Biochemist: Which surface of the target, a putative pterin-4-alpha-carbinolamine dehydratase from Comamonadaceae, does this 90-residue minibinder cover?

The target is: MHKLEGAALQTQLDRLPRWHFNPERHAVERRLVFSDFNAAFGFMSRVALAAEQRNHHPEWANVYNRVEIAFTTHEAGGLSLRDIEFALWVDGVASHMGA

The starting binder is: GRSRRTILIEIGANGVALYARPDDDPDAPPSRYAVAEAGEVPLSEEDRRRLRASWADLALDALREQGIERVERRVEDGVIVELTGRLEVR

Here is the predicted structure of the unmutated complex.
């Protein structure tokens, strides 16, 4: 899987307006706030199962109703299309769970 | 590869943990996703039971949405305390 750079990177980042690109980590990051802990749990459990199915894992942290999540591809040396596609899927789940 | 993972969800008194163990490497430490470990939240026995039931329902919904059809359940005192399923890596 190839690291996204230059114009290709920007093209893919345009698909993720809710995510922040961190150039030092070469990753996309998002902070999510849910109505309560159960909504955050429902989100995280879905993402965890998807991560196992995709064999691609986010870097994330949770405190009560807040989740910080990031995607990068270590074997590519940075952000790859796998990260973009997973983040797009995550956006759908987050919307469904009320974030 | 088409490796499988065994998913184990433990629904405890103070939180939920999801473990994913690769079936082809049983000696590897499982991936662990802990949720609701936080907090000094004193809860009555009744409130803990209701909370665990809600977590079990949410976990079952998540398993179904990811296409995990066969889910084994362990129940203690009328409350689901453990869910086991398998998923395929794609």
């Amino acid at each position: 899987m190839h690291k996204l750079e230059g114009a290709a990177l920007q093209t893919q980042l345009d698909r993720l307006p809710r995510w922040h690109f961190n150039p030092e980590r070469h990753a996309v990051e998002r902070r999510l706030v849910f109505s309560d802990f159960n909504a955050a749990f429902g989100f995280m459990s879905r993402v965890a199962l998807a991560a196992e199915q995709r064999n691609h894992h986010p870097e994330w942290a949770n405190v009560y109703n807040r989740v910080e999540i990031a995607f990068t591809t270590h074997e590519a040396g940075g952000l790859s299309l796998r990260d973009i596609e997973f983040a797009l899927w995550v956006d759908g789940v987050a919307s469904h769970m009320g974030a | 590869g088409r490796s499988r993972r065994t998913i184990l969800i433990e629904i405890g008194a103070n939180g939920v943990a999801l473990y994913a163990r690769p079936d082809d490497d049983p000696d590897a430490p499982p991936s662990r996703y802990a949720v609701a470990e936080a907090g000094e939240v004193p809860l009555s026995e009744e409130d803990r039971r209701r909370l665990r039931a809600s977590w079990a329902d949410l976990a079952l919904d998540a398993l179904r949405e990811q296409g995990i059809e066969r889910v084994e359940r362990r129940v203690e005192d009328g409350v689901i305390v453990e869910l086991t399923g398998r998923l395929e890596v794609r």

Structural biologist: It covers a mostly helical face, where the target's hydrophobic Phe37, Phe41 and Leu49 lie among polar Asn38, Arg46, Glu52 and Gln53. All structures and binding changes here are computed, not measured. Each trial alters the template, meaning the best design so far.

Biochemist: Does Leu63 to Gln, in the binder's helix, reduce binding?

Structural biologist: Yes, predicted binding falls sharply. Leu63 rests against target Leu49, which probably suits a polar amide poorly, but the variant cannot be placed reliably.

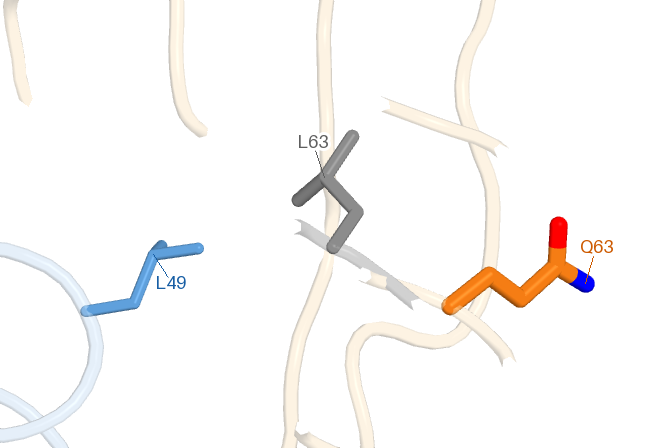
Leu63 to Gln overlaid on the template's pose near target Leu49, with the old side chain gray, the new orange and the target blue. The close-ups each come from a single predicted structure, whose polar contacts are dashed; the text counts only contacts that most of the models share.

Biochemist: Should I worry about Leu18 to Trp, in the second strand, with Glu65 to Gln in the helix?

Structural biologist: Yes, binding is predicted to worsen. Tryptophan keeps target Leu49 and adds Ser45, but glutamine loses the salt bridge to target Arg46. Either replacement could be responsible.

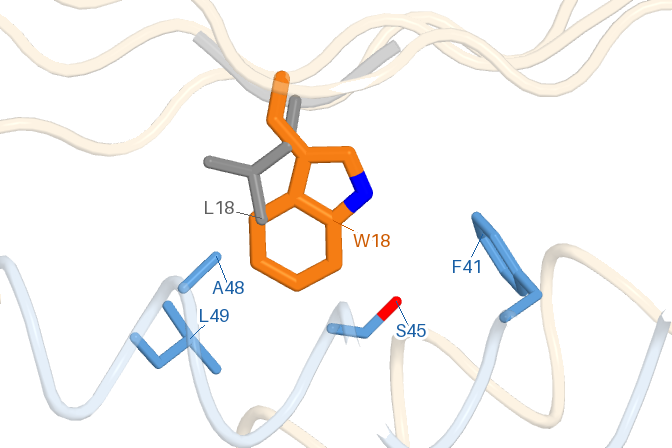
Leu18 to Trp, with target Phe41, Ser45, Ala48 and Leu49.

Biochemist: Would Leu58 to Ile, in the helix, be a step backward?

Structural biologist: No, a large predicted step forward, and it enters the template. Both side chains touch target Asn38 and Phe41. Elsewhere, contacts form with target Phe37, Met44 and Trp89, while binder Val35 and Trp55 leave Phe41. Branching nearer the backbone may reseat the helix.

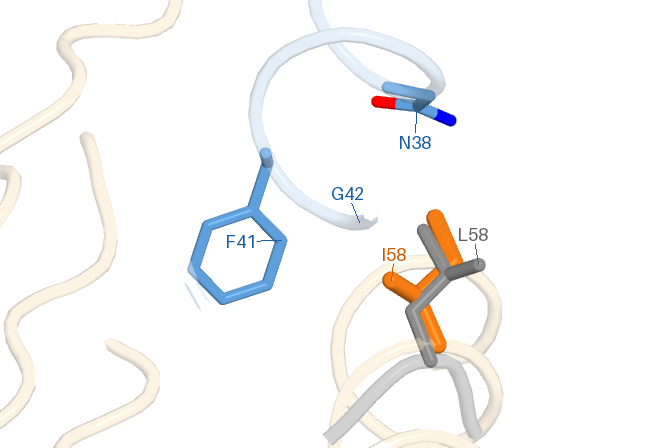
Leu58 to Ile, with target Asn38, Phe41 and Gly42.

Biochemist: Is binding better with Ala20 to Tyr, in the second strand?

Structural biologist: No, it is predicted to be far worse. Both residues meet target Glu52, but binder Leu18 loses target Ala48 and Leu49, suggesting that the bulky ring wedges the strand away.

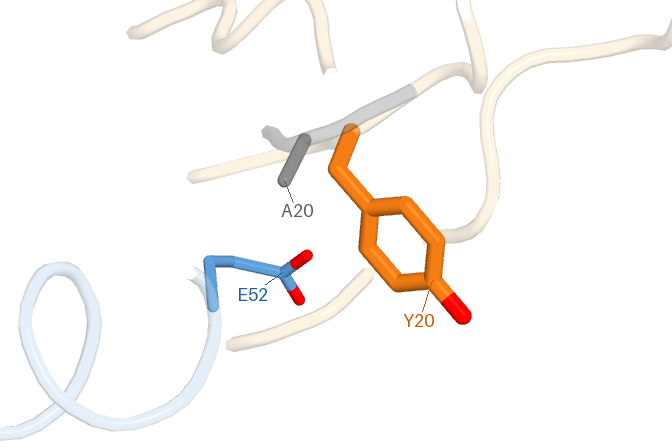
Ala20 to Tyr, with target Glu52.

Biochemist: Does Arg5 to Asn, in the first strand, weaken binding?

Structural biologist: Yes, greatly, in the prediction. A salt bridge to target Glu52 becomes a hydrogen bond, and the bond to target Asn55 disappears. Arginine's charge and reach probably both matter.

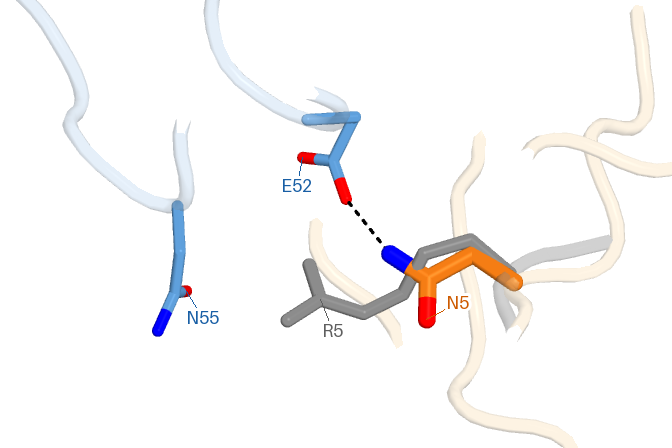
Arg5 to Asn, with target Glu52 and Asn55.

Biochemist: Is Trp55 to Arg, in the helix, cause for concern?

Structural biologist: Yes, predicted binding is much worse. Tryptophan hydrogen-bonds to target Asn38. A charge may be unwelcome by the neighboring aromatic rings, though the variant has no trustworthy pose to confirm that.

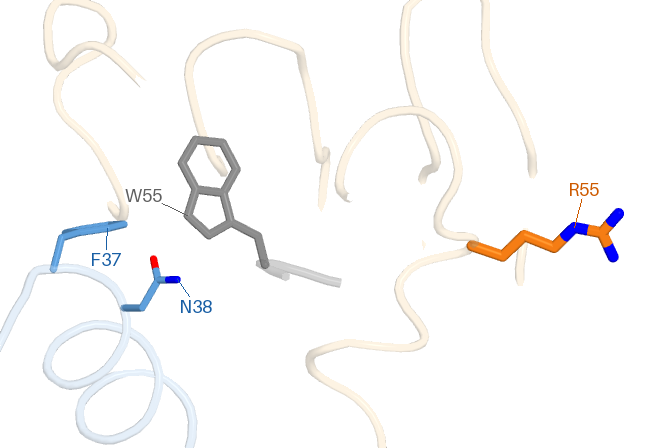
Trp55 to Arg overlaid on the template's pose, with target Phe37 and Asn38.

Biochemist: Would Leu87 to Ala, in the fifth strand, set the binder back?

Structural biologist: No, the prediction is more like standing still, so the template stays. Leucine touches target Leu49, Glu52 and Gln53, whereas alanine only grazes Gln53. A new hydrogen bond from binder Gln66 to that glutamine may compensate.

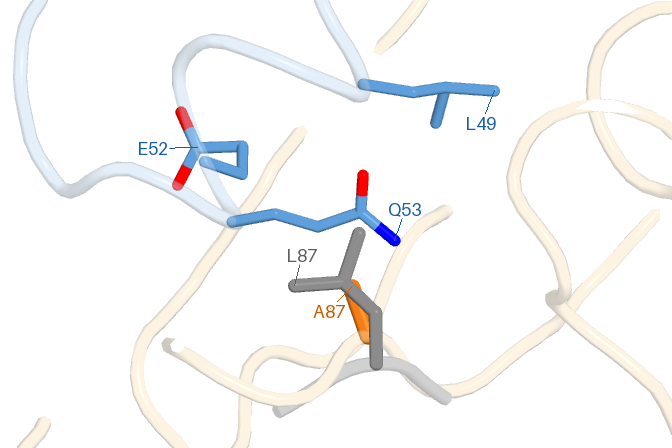
Leu87 to Ala, with target Leu49, Glu52 and Gln53.

Biochemist: Does Arg90 to Gln, at the binder's tail, improve binding?

Structural biologist: No, predicted binding is about the same, and arginine stays. Both make a backbone-to-backbone hydrogen bond with target Gln53, which may explain why the side chain matters little.

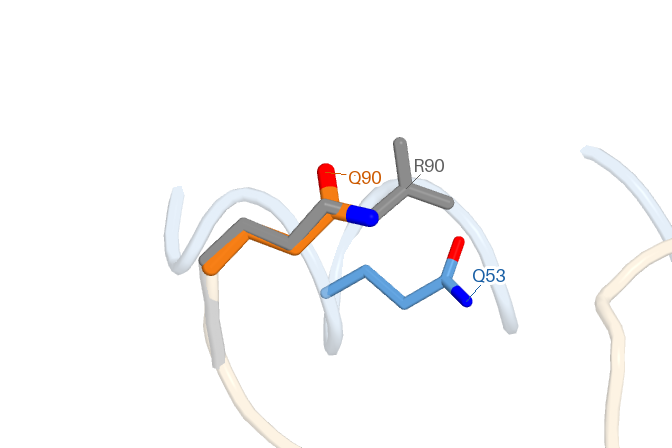
Arg90 to Gln, with target Gln53.

Biochemist: Does Leu87 to Tyr reduce binding?

Structural biologist: Yes, the computed loss is large. Tyrosine keeps target Gln53 but loses Leu49 and Glu52, and binder Arg90 loses its backbone bond. Since alanine is tolerated, excess bulk is the likelier cause.

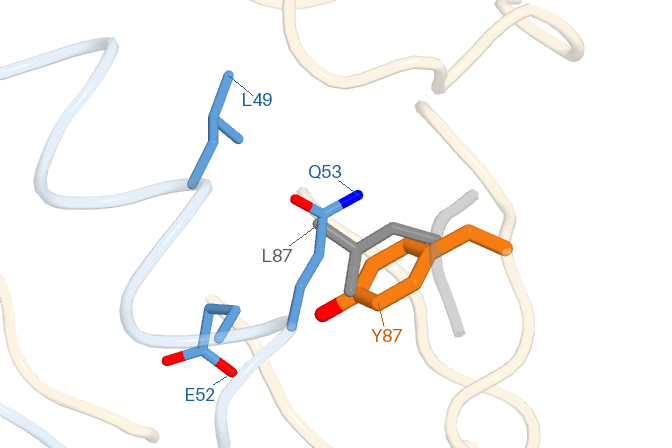
Leu87 to Tyr, with target Leu49, Glu52 and Gln53.

Biochemist: Should I worry about Tyr33 to Val, in the third strand?

Structural biologist: No, it is predicted to enhance binding, and it joins the template. Valine gives up hydrogen bonds to target Glu52 and His57, but still touches Ala48 and Glu52 and gains a backbone hydrogen bond with Trp60. Binder Glu37 gains another with target Asn62, so the smaller residue may let the two proteins' strands draw closer.

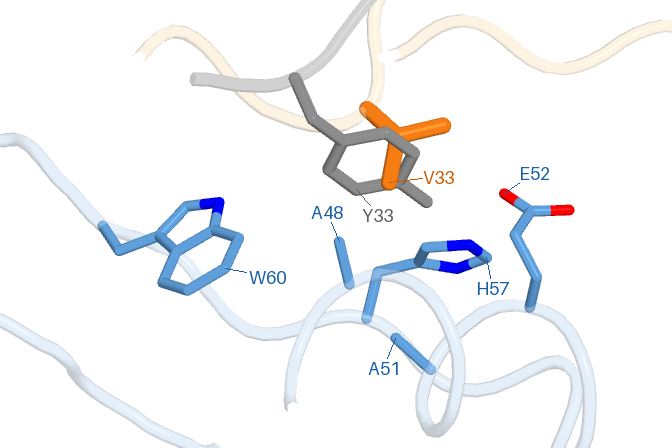
Tyr33 to Val, with target Ala48, Glu52, His57 and Trp60.

Biochemist: Would Glu65 to Asp be a step backward?

Structural biologist: Yes, modelled binding worsens. The salt bridge to target Arg46 survives, so the contacts don't explain it. Aspartate's poorer fit in helices might.

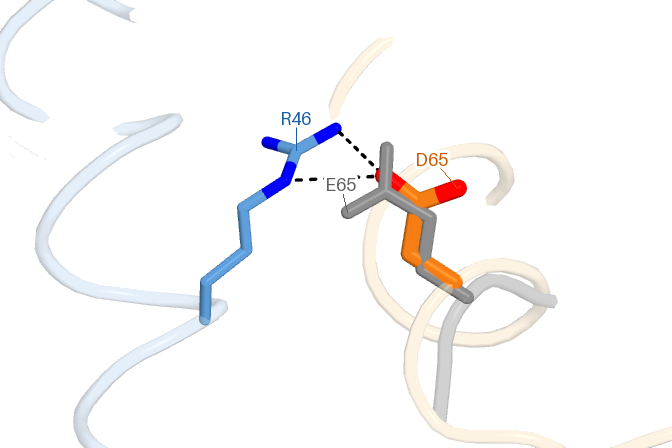
Glu65 to Asp, with target Arg46.

Biochemist: Is binding better with Glu65 to Lys plus Glu88 to Asp, the latter in the fifth strand?

Structural biologist: No, it is predicted to be worse. Lysine replaces the salt bridge with a like charge beside target Arg46, while either acid at binder position 88 merely brushes target Gln53. The charge reversal is a plausible cause, but it isn't isolated.

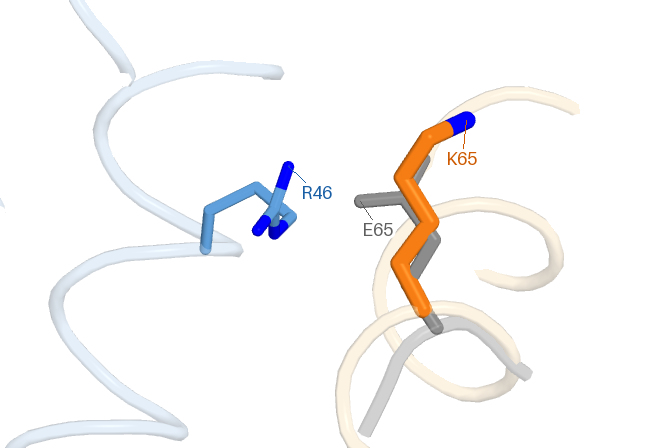
Glu65 to Lys, with target Arg46.

Biochemist: Does Ile68 to Phe, in the loop after the helix, weaken binding?

Structural biologist: Yes, predicted binding drops steeply. The ring presses on target Leu49, which isoleucine hardly reaches, and binder Gln66 trades its hydrogen bond to target Gln53 for a backbone one. The added contact may amount to crowding.

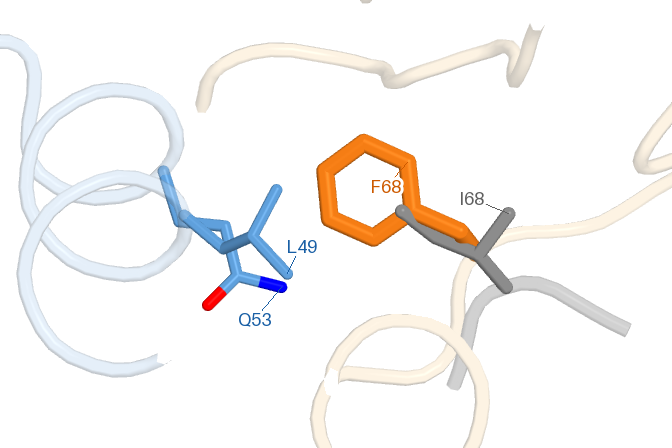
Ile68 to Phe, with target Leu49 and Gln53.

Biochemist: Should Ala38 to Pro, in the loop after the third strand, concern me?

Structural biologist: Yes, binding is expected to worsen. Both residues touch target Phe37, so the contacts offer no clear reason. Proline may constrain the loop awkwardly.

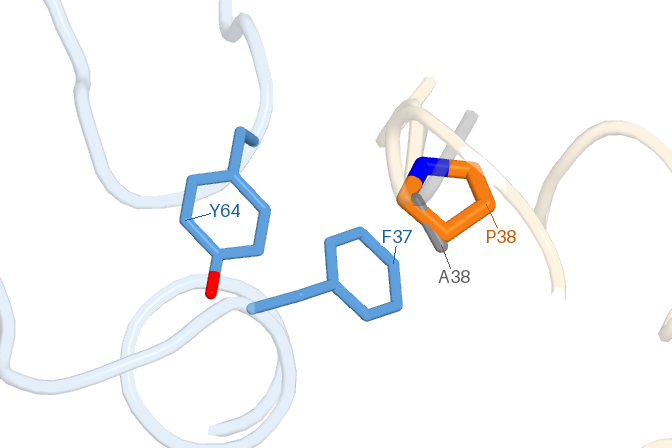
Ala38 to Pro, with target Phe37 and Tyr64.

Biochemist: Would Ala38 to Ile with Trp55 to Phe set the binder back?

Structural biologist: Yes, predicted binding declines. Isoleucine adds target Tyr64 and phenylalanine adds target Phe41, but the new ring cannot hydrogen-bond to target Asn38. Backbone bonds to target Trp60 and Tyr64 also go. The two replacements' effects can't be separated.

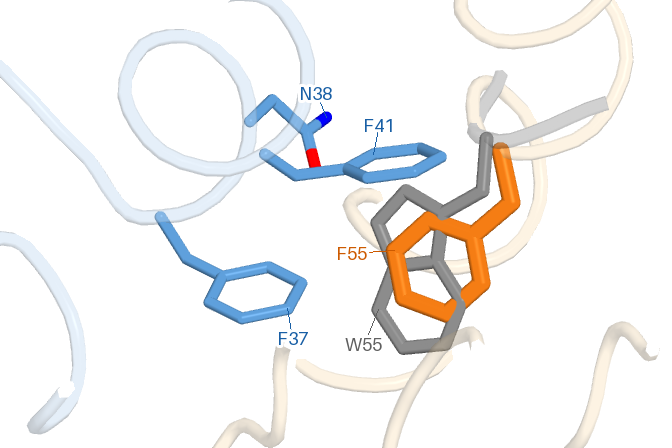
Trp55 to Phe, with target Phe37, Asn38 and Phe41.

Biochemist: Does the binder do better with Ile58 to Lys and Leu63 to Tyr?

Structural biologist: No, far worse in the prediction. Lysine keeps target Phe41 but loses Asn38, tyrosine stays against target Leu49, and those same backbone bonds vanish. Charge, bulk or both may disturb the hydrophobic fit.

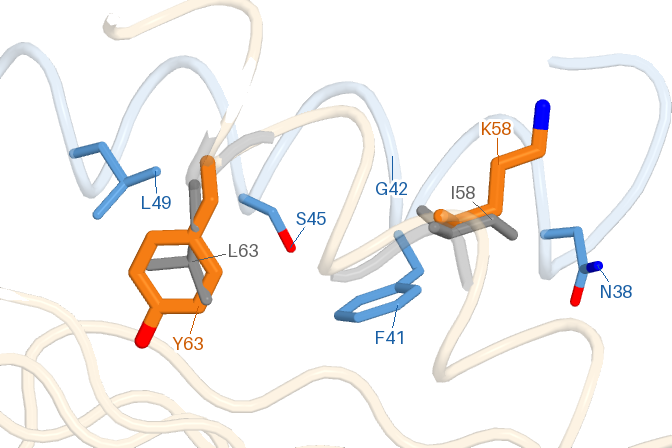
Ile58 to Lys and Leu63 to Tyr, with target Asn38, Phe41 and Leu49.

Biochemist: Do Ala34 to Gly and Val89 to Ala, in the third and fifth strands, reduce binding?

Structural biologist: Yes, by a large predicted margin. Glycine nearly loses contact with target Trp60, and binder position 89 shifts from target Asn55 to Gln53. Lost packing or a floppier strand could contribute, though neither replacement is tested alone.

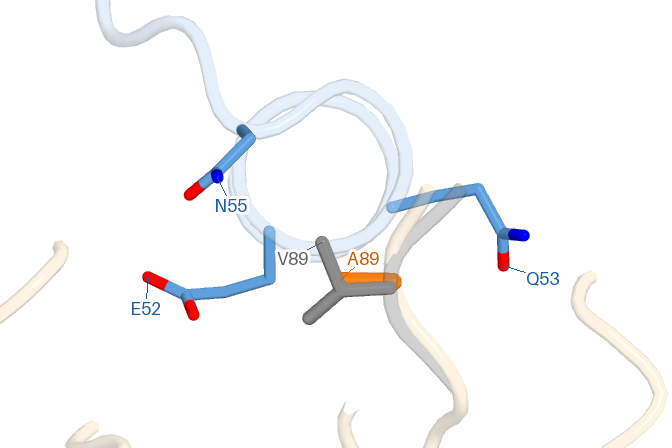
Val89 to Ala, with target Glu52, Gln53 and Asn55.

Biochemist: Should I worry about Asp61 to Glu with Gln66 to Phe, both in the helix?

Structural biologist: No, predicted binding improves, and both enter the template. The longer glutamate forms a salt bridge with target Arg46, which aspartate scarcely reaches. Phenylalanine loses a hydrogen bond to target Gln53 but nestles among Arg46, Leu49, Ala50, Gln53 and Trp89. Either or both could supply the gain.

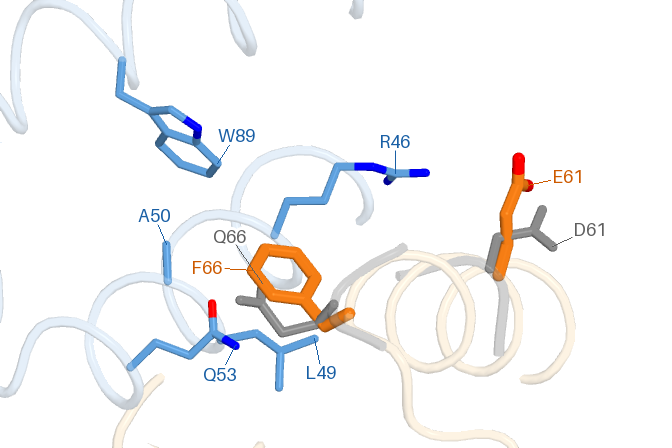
Asp61 to Glu and Gln66 to Phe, with target Arg46, Leu49, Ala50, Gln53 and Trp89.

Biochemist: Which design is best overall?

Structural biologist: The one carrying Leu58 to Ile, Tyr33 to Val, Asp61 to Glu and Gln66 to Phe. It is predicted to bind far better than the start, with a confidently modelled interface.

Its sequence is: GRSRRTILIEIGANGVALYARPDDDPDAPPSRVAVAEAGEVPLSEEDRRRLRASWADIALEALREFGIERVERRVEDGVIVELTGRLEVR

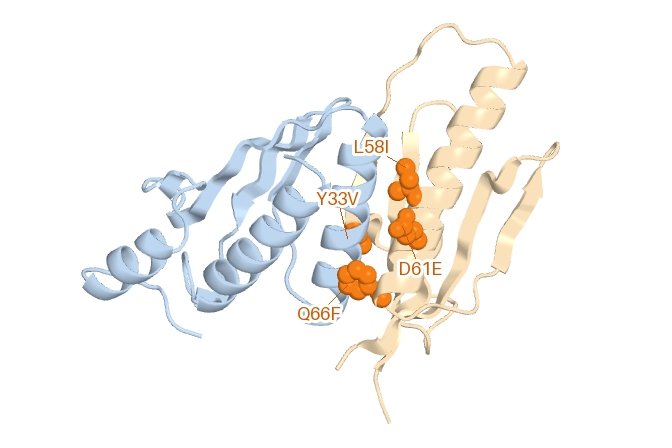
The final complex, with the target pale blue, the binder pale orange and side chains that differ from the start as orange spheres.

Biochemist: What does this target want from a binder?

Structural biologist: The predictions favor closely fitted hydrophobic side chains: binder Trp55 and Ile58 at the target's Phe37 and Phe41 patch, and binder Leu18, Leu63 and probably Phe66 around target Leu49. Compact binder Val33 and Ala34 appear to suit the strand at target Trp60. Complementary charges border these contacts, with binder Arg5 facing target Glu52, and binder Glu65 and probably Glu61 facing target Arg46.

The predictions tolerate alanine at binder position 87 and glutamine at 90. They disfavor aromatic bulk at 20, 68 and 87, glutamine at 63, arginine at 55, proline at 38 and a shorter acid at 65.